The target is the small ubiquitin-related modifier (SUMO) of green plants.

Target sequence: MTNLPSAATTPVVEKKPAVHESSHVNLKVKSQDGTETPFKIKWTSPLEVLMREYCTQMSLELNSIVFLLDGRPIRAHQTPDQLEMEDGDLIDAMLHQTGGAII

Starting minibinder sequence: DDEDRRLRRLERRIDRLARRIIQLLNEINRLRRELNRTDDADRRRYLRSEAALEIIYLVFAIRSFIEAQNQYREAAREIAAAQ

Computed backbone of the complex, before any changes:
């Protein structure tokens, strides 16, 4: 077999090329007051990186915030790639009031 | 082109959000049914707390769904104007 034509017949390739062209994805975190904070992280980076940075900027403890992607809680180990996020996706940051700890 | 790719991305997101909303409604109904068959006070308190949390997730999903639909309509208008 001297050479093969491109693998264009592989069905999944046309759905991913633009995502893999950039190593980073632009995301936004929206607080409950409506403020949006931009973040840029690698597609393969655990979202813990974004979560910790957000909490540091807001002077909040990491365990006081639930981060939601389209109403789904995000876990720290998950990556944008695993969650099939897209550039410009919005993450909601919700204050977690457990047992009236907010006073 | 770029606008067509944006429309397809928004269509996929709207579809995911619709499925997520149905999933959340089903889970809330499951919790409601469990509540109806449970008399233990501690278990009932737990189930109410879980249901309240699922309802909050539902509210965020619905807001995201509405926003995605608005973005889709805007993008579609831009494509039509460029045709």
């Amino acid at each position: 077999m001297t050479n093969l034509p491109s693998a264009a017949t592989t069905p999944v390739v046309e759905k991913k090329p633009a995502v893999h062209e950039s190593s980073h994805v632009n995301l936004k975190v929206k607080s409950q007051d409506g403020t949006e904070t931009p973040f840029k992280i690698k597609w393969t980076s655990p979202l813990e990186v974004l979560m910790r940075e957000y909490c540091t900027q807001m002077s909040l403890e990491l365990n006081s915030i639930v981060f939601l992607l389209d109403g789904r809680p995000i876990r720290a180990h998950q990556t944008p790639d695993q969650l099939e996020m897209e550039d410009g996706d919005l993450i909601d940051a919700m204050l977690h009031q457990t047992g009236g700890a907010i006073i | 082109d770029d606008e067509d790719r944006r429309l397809r991305r928004l269509e996929r997101r709207i579809d995911r959000l619709a499925r997520r909303i149905i999933q959340l409604l089903n889970e809330i109904n499951r919790l409601r049914r469990e509540l109806n068959r449970t008399d233990d006070a501690d278990r009932r308190r737990y189930l109410r707390s879980e249901a309240a949390l699922e309802i909050i997730y539902l509210v965020f999903a619905i807001r995201s769904f509405i926003e995605a639909q608005n973005q889709y309509r805007e993008a579609a208008r831009e494509i039509a104007a460029a045709q």

All structures, and the effect of every swap, are computed rather than measured.

## Trial 1: R9E/R16L

The predicted outcome of R9E/R16L is a loss of binding against the starting design, which stays the parent. On binder helix 1, R9 rests against target E86 and R16 grazes target E84. Neither replacement holds a contact. Removing two positive charges and adding a negative one probably suits this acidic loop poorly, though the swaps cannot be judged separately.

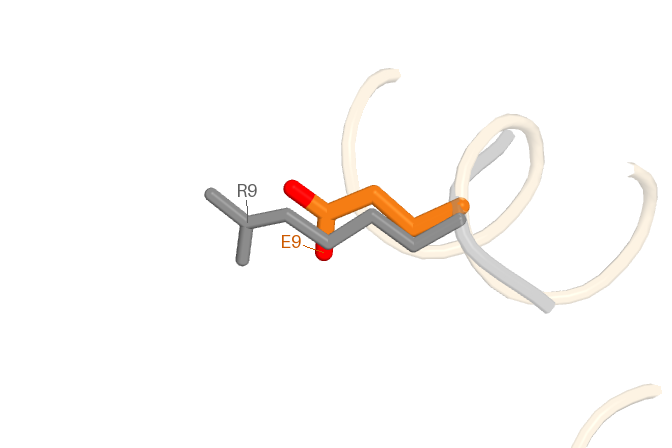
R9E with the old binder overlaid on the new pose, old side chain gray and new orange; target residues, blue in close-ups, are here too distant to draw. In every panel, a dashed line is a polar contact in that particular model; a bond that most other predictions lack is treated as absent in the text.

## Trial 2: F60R

For F60R, predicted binding is lower. In the parent, F60 on helix 2 lies across the target's strand residues L68, D92 and M94. With arginine, the binder cannot be placed reliably. Although arginine could in principle pair with D92, it is likely a poor substitute for a ring covering leucine and methionine.

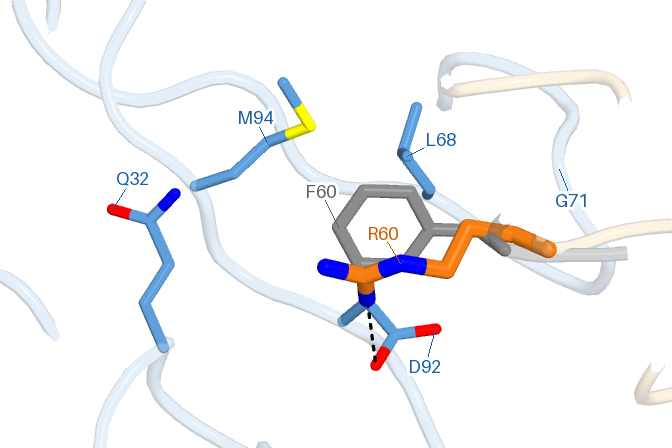
F60R with target Q32, L68, G71, D92 and M94.

## Trial 3: R13G/S64A

Once R13G/S64A is made, the modelled interaction is undermined. Both binder positions face target D70: R13 forms a salt bridge from helix 1, and S64 brushes it from helix 2. The variant's pose is uncertain. Glycine removes the charge and may loosen the helix, while alanine removes a hydroxyl, so either could contribute.

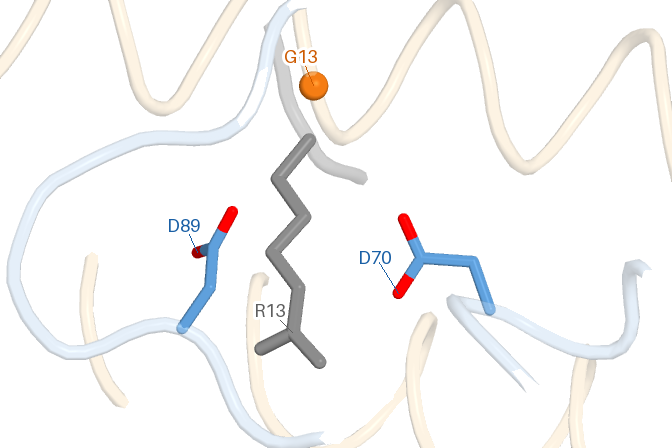
R13G with target D70 and D89.

## Trial 4: A61G

Against the parent, A61G is predicted to lose on binding. A61 on helix 2 only just reaches target D70 and G71, and glycine keeps neither contact. The binder shifts, and its R20 loses a hydrogen bond to the G71 backbone. The small methyl group may help seat the binder or keep the helix firm.

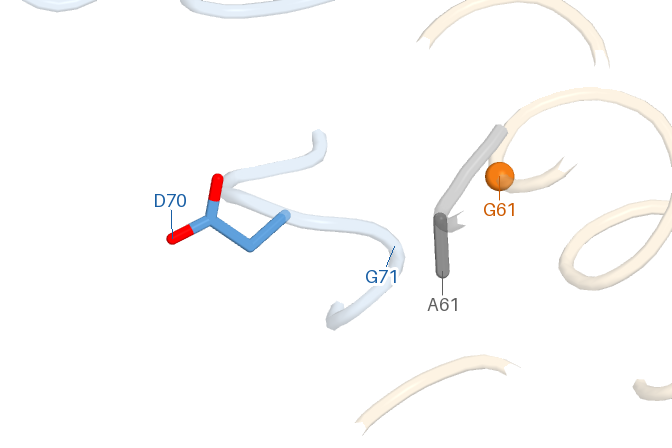
A61G with target D70 and G71.

## Trial 5: R16F/F60M

When R16F/F60M is applied, binding is expected to weaken sharply. Binder R16 has only a marginal contact with target E84, whereas F60 covers L68, D92 and M94. No dependable pose emerges for the variant. Flexible methionine may be a poor stand-in for a flat ring, but the lost charge at 16 could matter too.

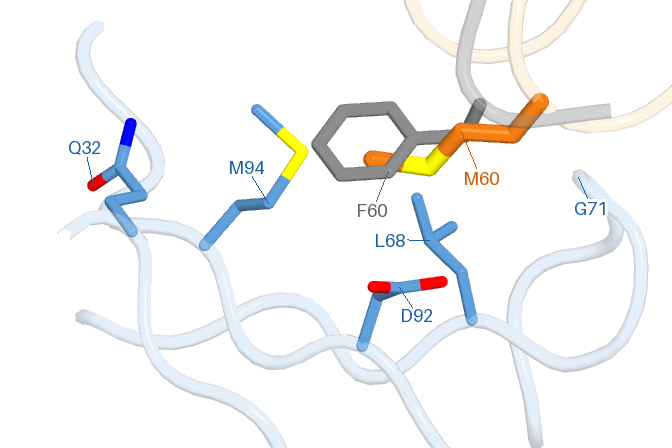
F60M with target Q32, L68, G71, D92 and M94.

## Trial 6: R16Y

R16Y is worth a look because it impairs predicted binding from a position with little direct contact. The binder's arginine skims target E84; the tyrosine skims target R72 instead, in a shifted pose. Such faint contacts explain little, although a positive charge near the acidic loop may help at a distance.

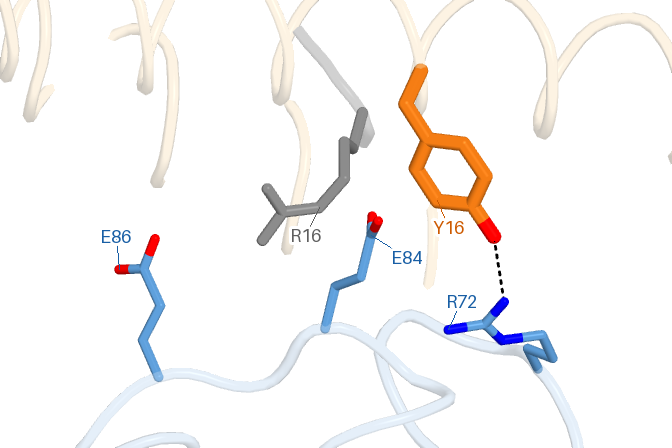
R16Y with target R72, E84 and E86.

## Trial 7: R63L

The computed outcome of R63L is a loss in target engagement. R63 on helix 2 forms a salt bridge with target D92 while sitting near the like charge of target K30. Leucine makes no lasting contact. In this pose, the attraction to D92 apparently outweighs any repulsion from K30.

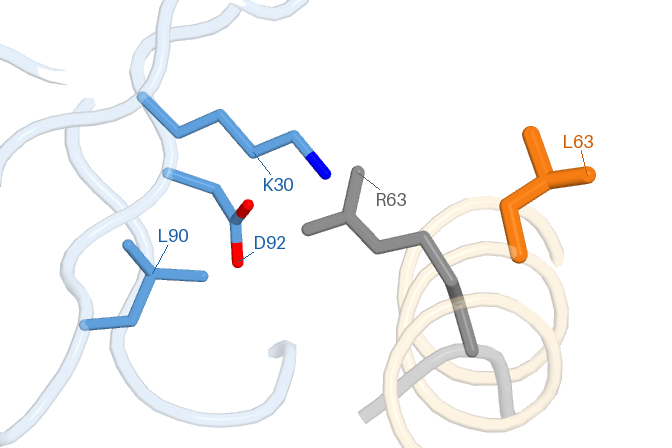
R63L with target K30, L90 and D92.

## Trial 8: R20V/Y57M

For R20V/Y57M, modelled binding is lower. On helix 1, valine retains R20's packing against target R72 but loses its hydrogen bond to the G71 backbone. On helix 2, methionine meets target L68 and P73, as Y57 does. The cost could lie in the missing hydrogen bond, the missing ring, or both.

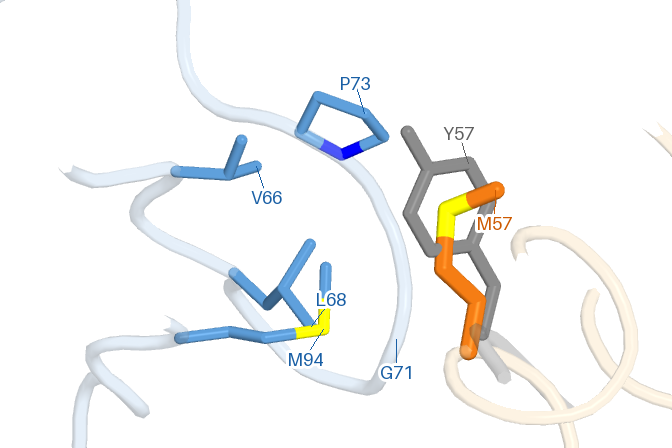
Y57M with target V66, L68, G71, P73 and M94.

## Trial 9: R20W

Once R20W is made, the predicted interaction is greatly strengthened. Like arginine, the binder's tryptophan hydrogen-bonds to the backbone of target G71. As the pose adjusts, its packing extends from R72 alone to G71, R72 and P73. The indole plausibly suits this loop by combining a hydrogen-bond donor with a broad face, without putting a positive charge beside R72. This variant becomes the parent.

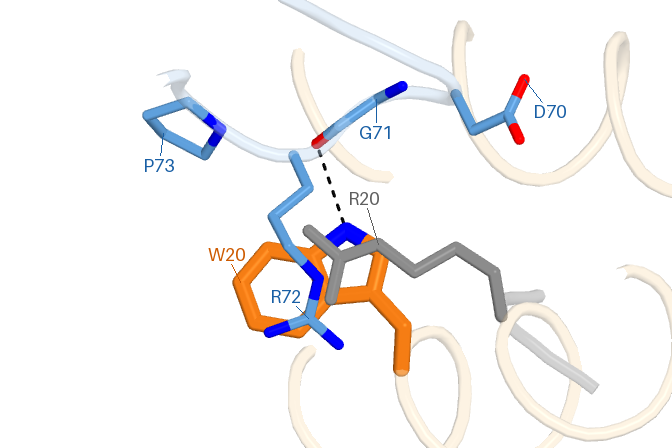
R20W with target D70, G71, R72 and P73.

## Trial 10: Y57T/F60H

Against the new parent, Y57T/F60H loses heavily on predicted binding. Binder Y57 sits on target L68 and P73, and F60 on L68 and D92. After the swaps, the complex has no trustworthy arrangement. Threonine is much shorter and histidine more polar, so together they probably strip away the nonpolar cover around L68.

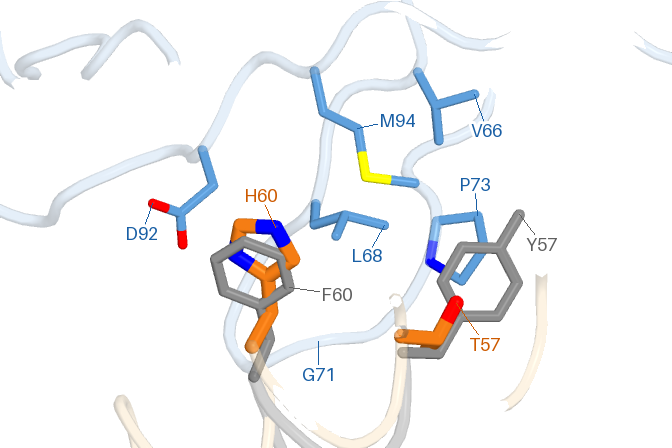
Y57T and F60H with target V66, L68, G71, P73, D92 and M94.

## Trial 11: R43E/Y57W

With R43E/Y57W applied, binding is expected to weaken greatly. R43 on helix 2 has no stable target partner, while Y57 lies against target L68 and P73. The variant's placement is unreliable. Tryptophan may be too bulky for the tyrosine's site, but an indirect effect of the charge reversal cannot be excluded.

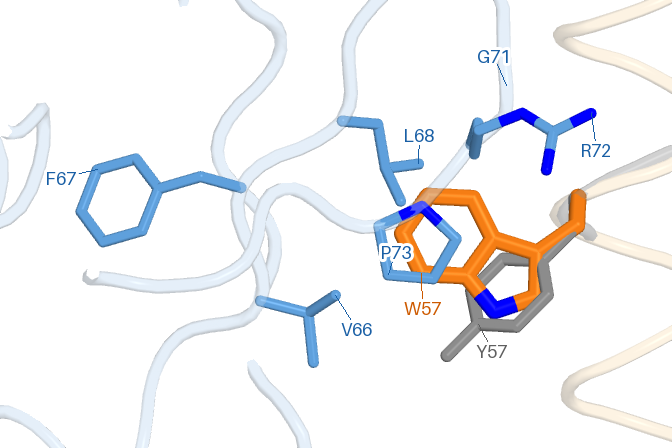
Y57W overlaid on the parent's pose, with target V66, F67, L68, G71, R72 and P73.

## Trial 12: W20V/F60I

W20V/F60I merits attention because it severely impairs modelled binding. Of W20's contacts with the target loop, valine keeps only R72. Isoleucine at 60 merely grazes target L68, G71 and D92. The binder moves, breaking the salt bridge from its R16 to target E84 and the hydrogen bond and packing from its S64 to target D70. The smaller, branched side chains seem unable to replace the two rings together.

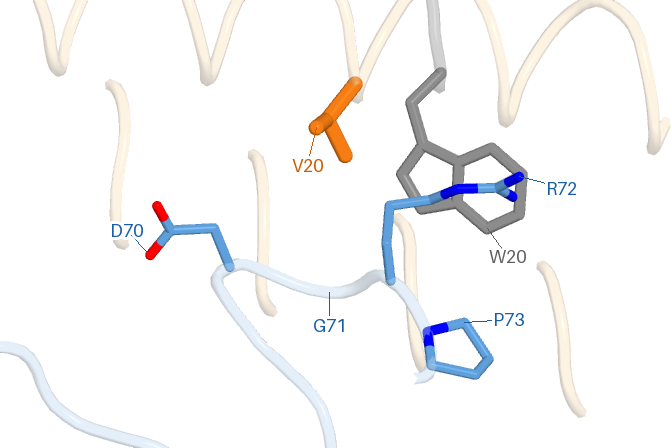
W20V with target D70, G71, R72 and P73.

## Trial 13: R9A/Y57I

The predicted outcome of R9A/Y57I is a large loss of binding. Alanine gives up the packing and salt bridge that R9 makes with target E86 in this parent. Isoleucine reduces Y57's packing to light touches on target L68, G71 and P73. Binder R16 also loses its bridge to E84, and binder S64 its hydrogen bond to D70. Both charge pairing and packing suffer, so neither swap alone can be blamed.

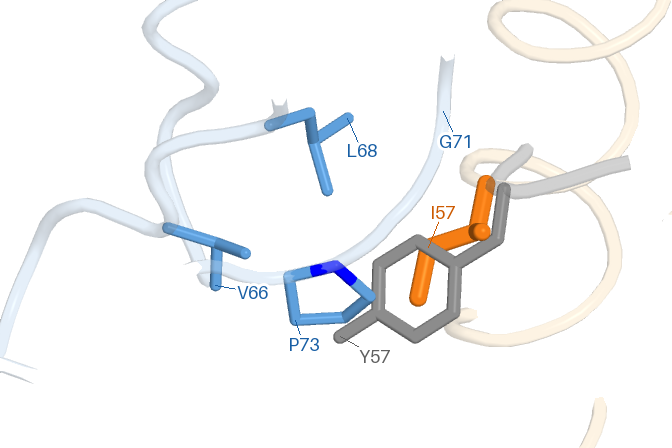
Y57I with target V66, L68, G71 and P73.

## Trial 14: Q23E/I56Y

For Q23E/I56Y, predicted binding is higher. On helix 1, glutamate turns a glancing contact with target R72 into a salt bridge. On helix 2, tyrosine keeps I56's contact with target M94, reaches Q97 and hydrogen-bonds to the L95 backbone. Either addition could account for the gain.

The pose also shifts. Binder R9, R12 and R13 gain packing against target G88, E86 and D70, respectively, while the salt bridges from binder R9, R16 and R63 to target E86, E84 and D92 disappear. Those particular pairs therefore seem replaceable. Both swaps join R20W in the parent.

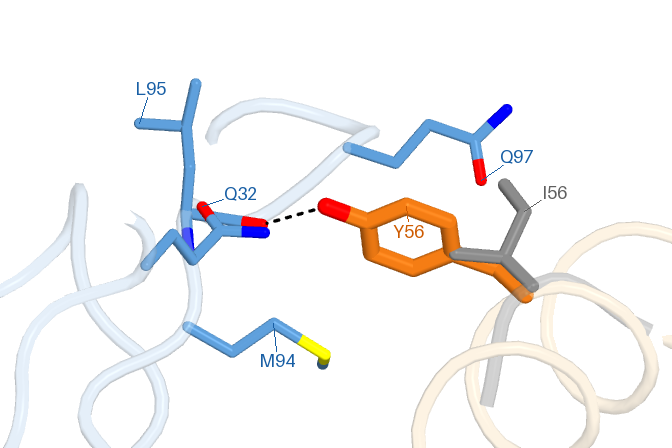
I56Y with the old binder overlaid on the new pose, showing target Q32, M94, L95 and Q97.

## Trial 15: D42V/S49N

Once D42V/S49N is made, the modelled interaction stays about as it is in the parent. Neither helix 2 position engages the target consistently before or after, which likely explains the tolerance. The swaps are not kept.

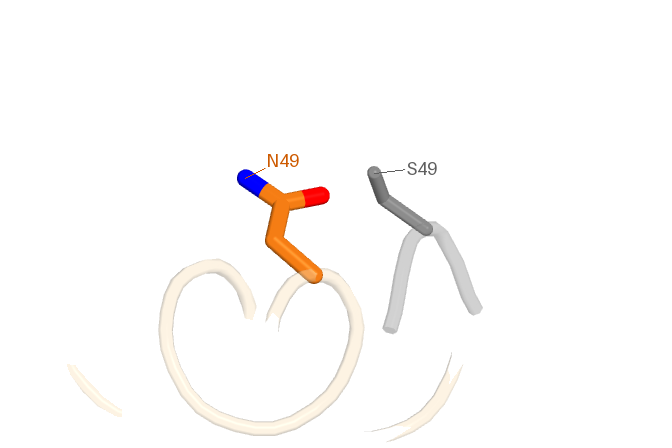
S49N, with no target residue near enough to draw.

## Trial 16: L17I

Against the parent, L17I roughly ties on predicted binding. Either side chain on helix 1 rests against target D70, but the pose changes. Binder R9 moves from target G88 to E86, and R16 gains packing on L69 and a hydrogen bond to the E84 backbone. Binder R13 loses its packing on D70 and its bridge to D92. These changes appear to cancel, and the parent keeps leucine.

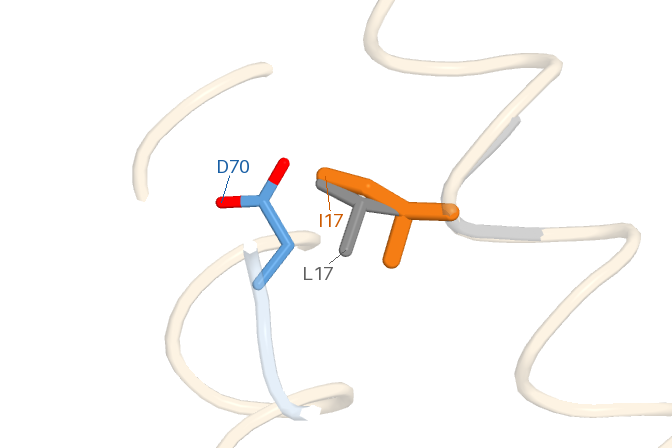
L17I with the old binder overlaid on the new pose, showing target D70.

## Trial 17: E54H/F60K

When E54H/F60K is applied, binding is expected to weaken. Position 54 on helix 2 has no regular target contact with either residue. Lysine at 60 forms a salt bridge with target D92 but gives up L68 and M94. In the altered pose, binder R9 and R16 regain bridges to target E86 and E84, while the packing gained in trial 14 is lost. The added charge pairs apparently do not repay the lost packing, though E54H may contribute.

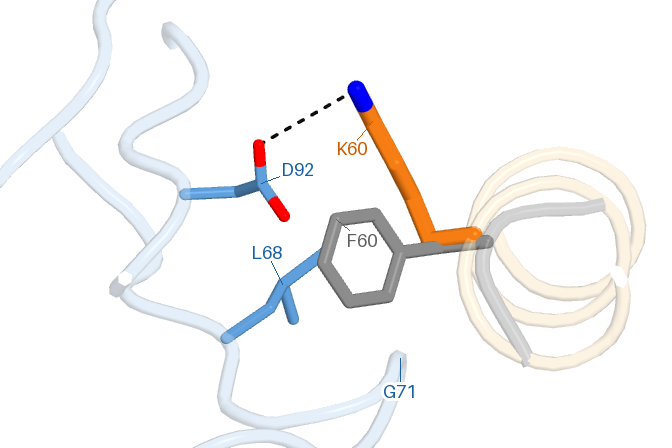
F60K with the old binder overlaid on the new pose, showing target L68, G71 and D92.

## Trial 18: W20V/F60K

W20V/F60K is worth noting because it sharply impairs predicted binding. In the parent, W20 holds target G71 through P73, and F60 covers target L68, D92 and M94. Without the two rings, no reliable pose is found. The drop exceeds that of E54H/F60K, suggesting that losing W20 carries a cost of its own.

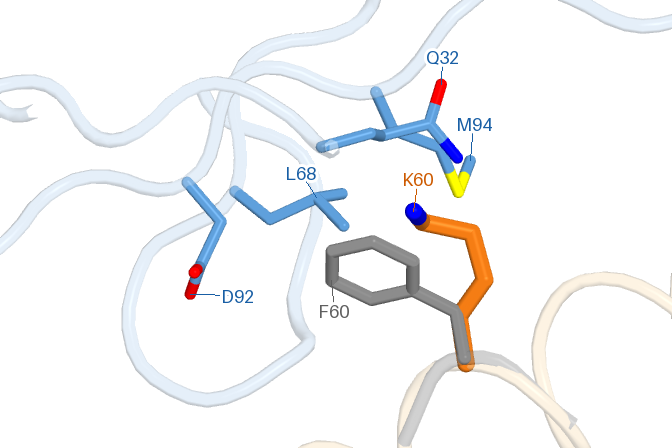
F60K overlaid on the parent's pose, with target Q32, L68, D92 and M94.

## Trial 19: D39S

The computed outcome of D39S is essentially no change in binding. Position 39 sits in a binder loop, where neither aspartate nor serine has a persistent target contact. Its charge seems unimportant to the interface, and the parent stands.

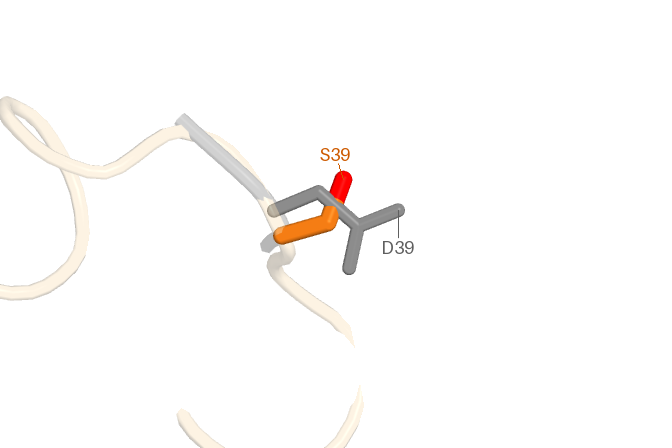
D39S, with no target residue near enough to draw.

## The best design and what the predictions favor

The best design comes from trial 14 and carries R20W/Q23E/I56Y. Its predicted binding is far better than the starting design's, and its interface is modelled with confidence.

Final sequence: DDEDRRLRRLERRIDRLARWIIELLNEINRLRRELNRTDDADRRRYLRSEAALEIYYLVFAIRSFIEAQNQYREAAREIAAAQ

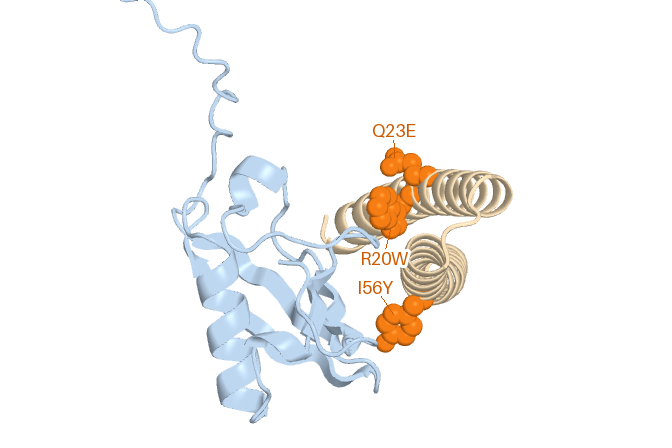
The final complex, with the target pale blue, the binder pale orange and the R20W, Q23E and I56Y side chains as orange spheres.

The predictions favor aromatic side chains over the target's strands and the adjoining loop. The clearest case is binder W20, the only swap to give a gain alone, which covers target G71 through P73 and hydrogen-bonds to the backbone. Binder Y57 lies on target V66, L68, P73 and M94, and F60 on L68, D92 and M94. Every variant replacing either fares worse, though only F60R is tested alone. Binder Y56, reaching target M94, L95 and Q97, and E23, pairing with target R72, are favored as a pair.

Along the target's acidic loops, the predictions favor arginines on helix 1. In the final design, R12 pairs with target E86, R13 with D70 and D92, and R16 with D70, while binder R9 rests on G88 and L17 on D70. The arginines change partners with the pose, so a positive surface may matter more than any one bridge.

The changes to avoid are trading the rings at binder positions 20, 57 and 60 for smaller or charged side chains, removing arginines that face the target, and putting glycine into the interface helices. Extra bulk at 57 is also suspect. The swaps tried at 39, 42 and 49, which lack stable target contacts, leave predicted binding about where it is.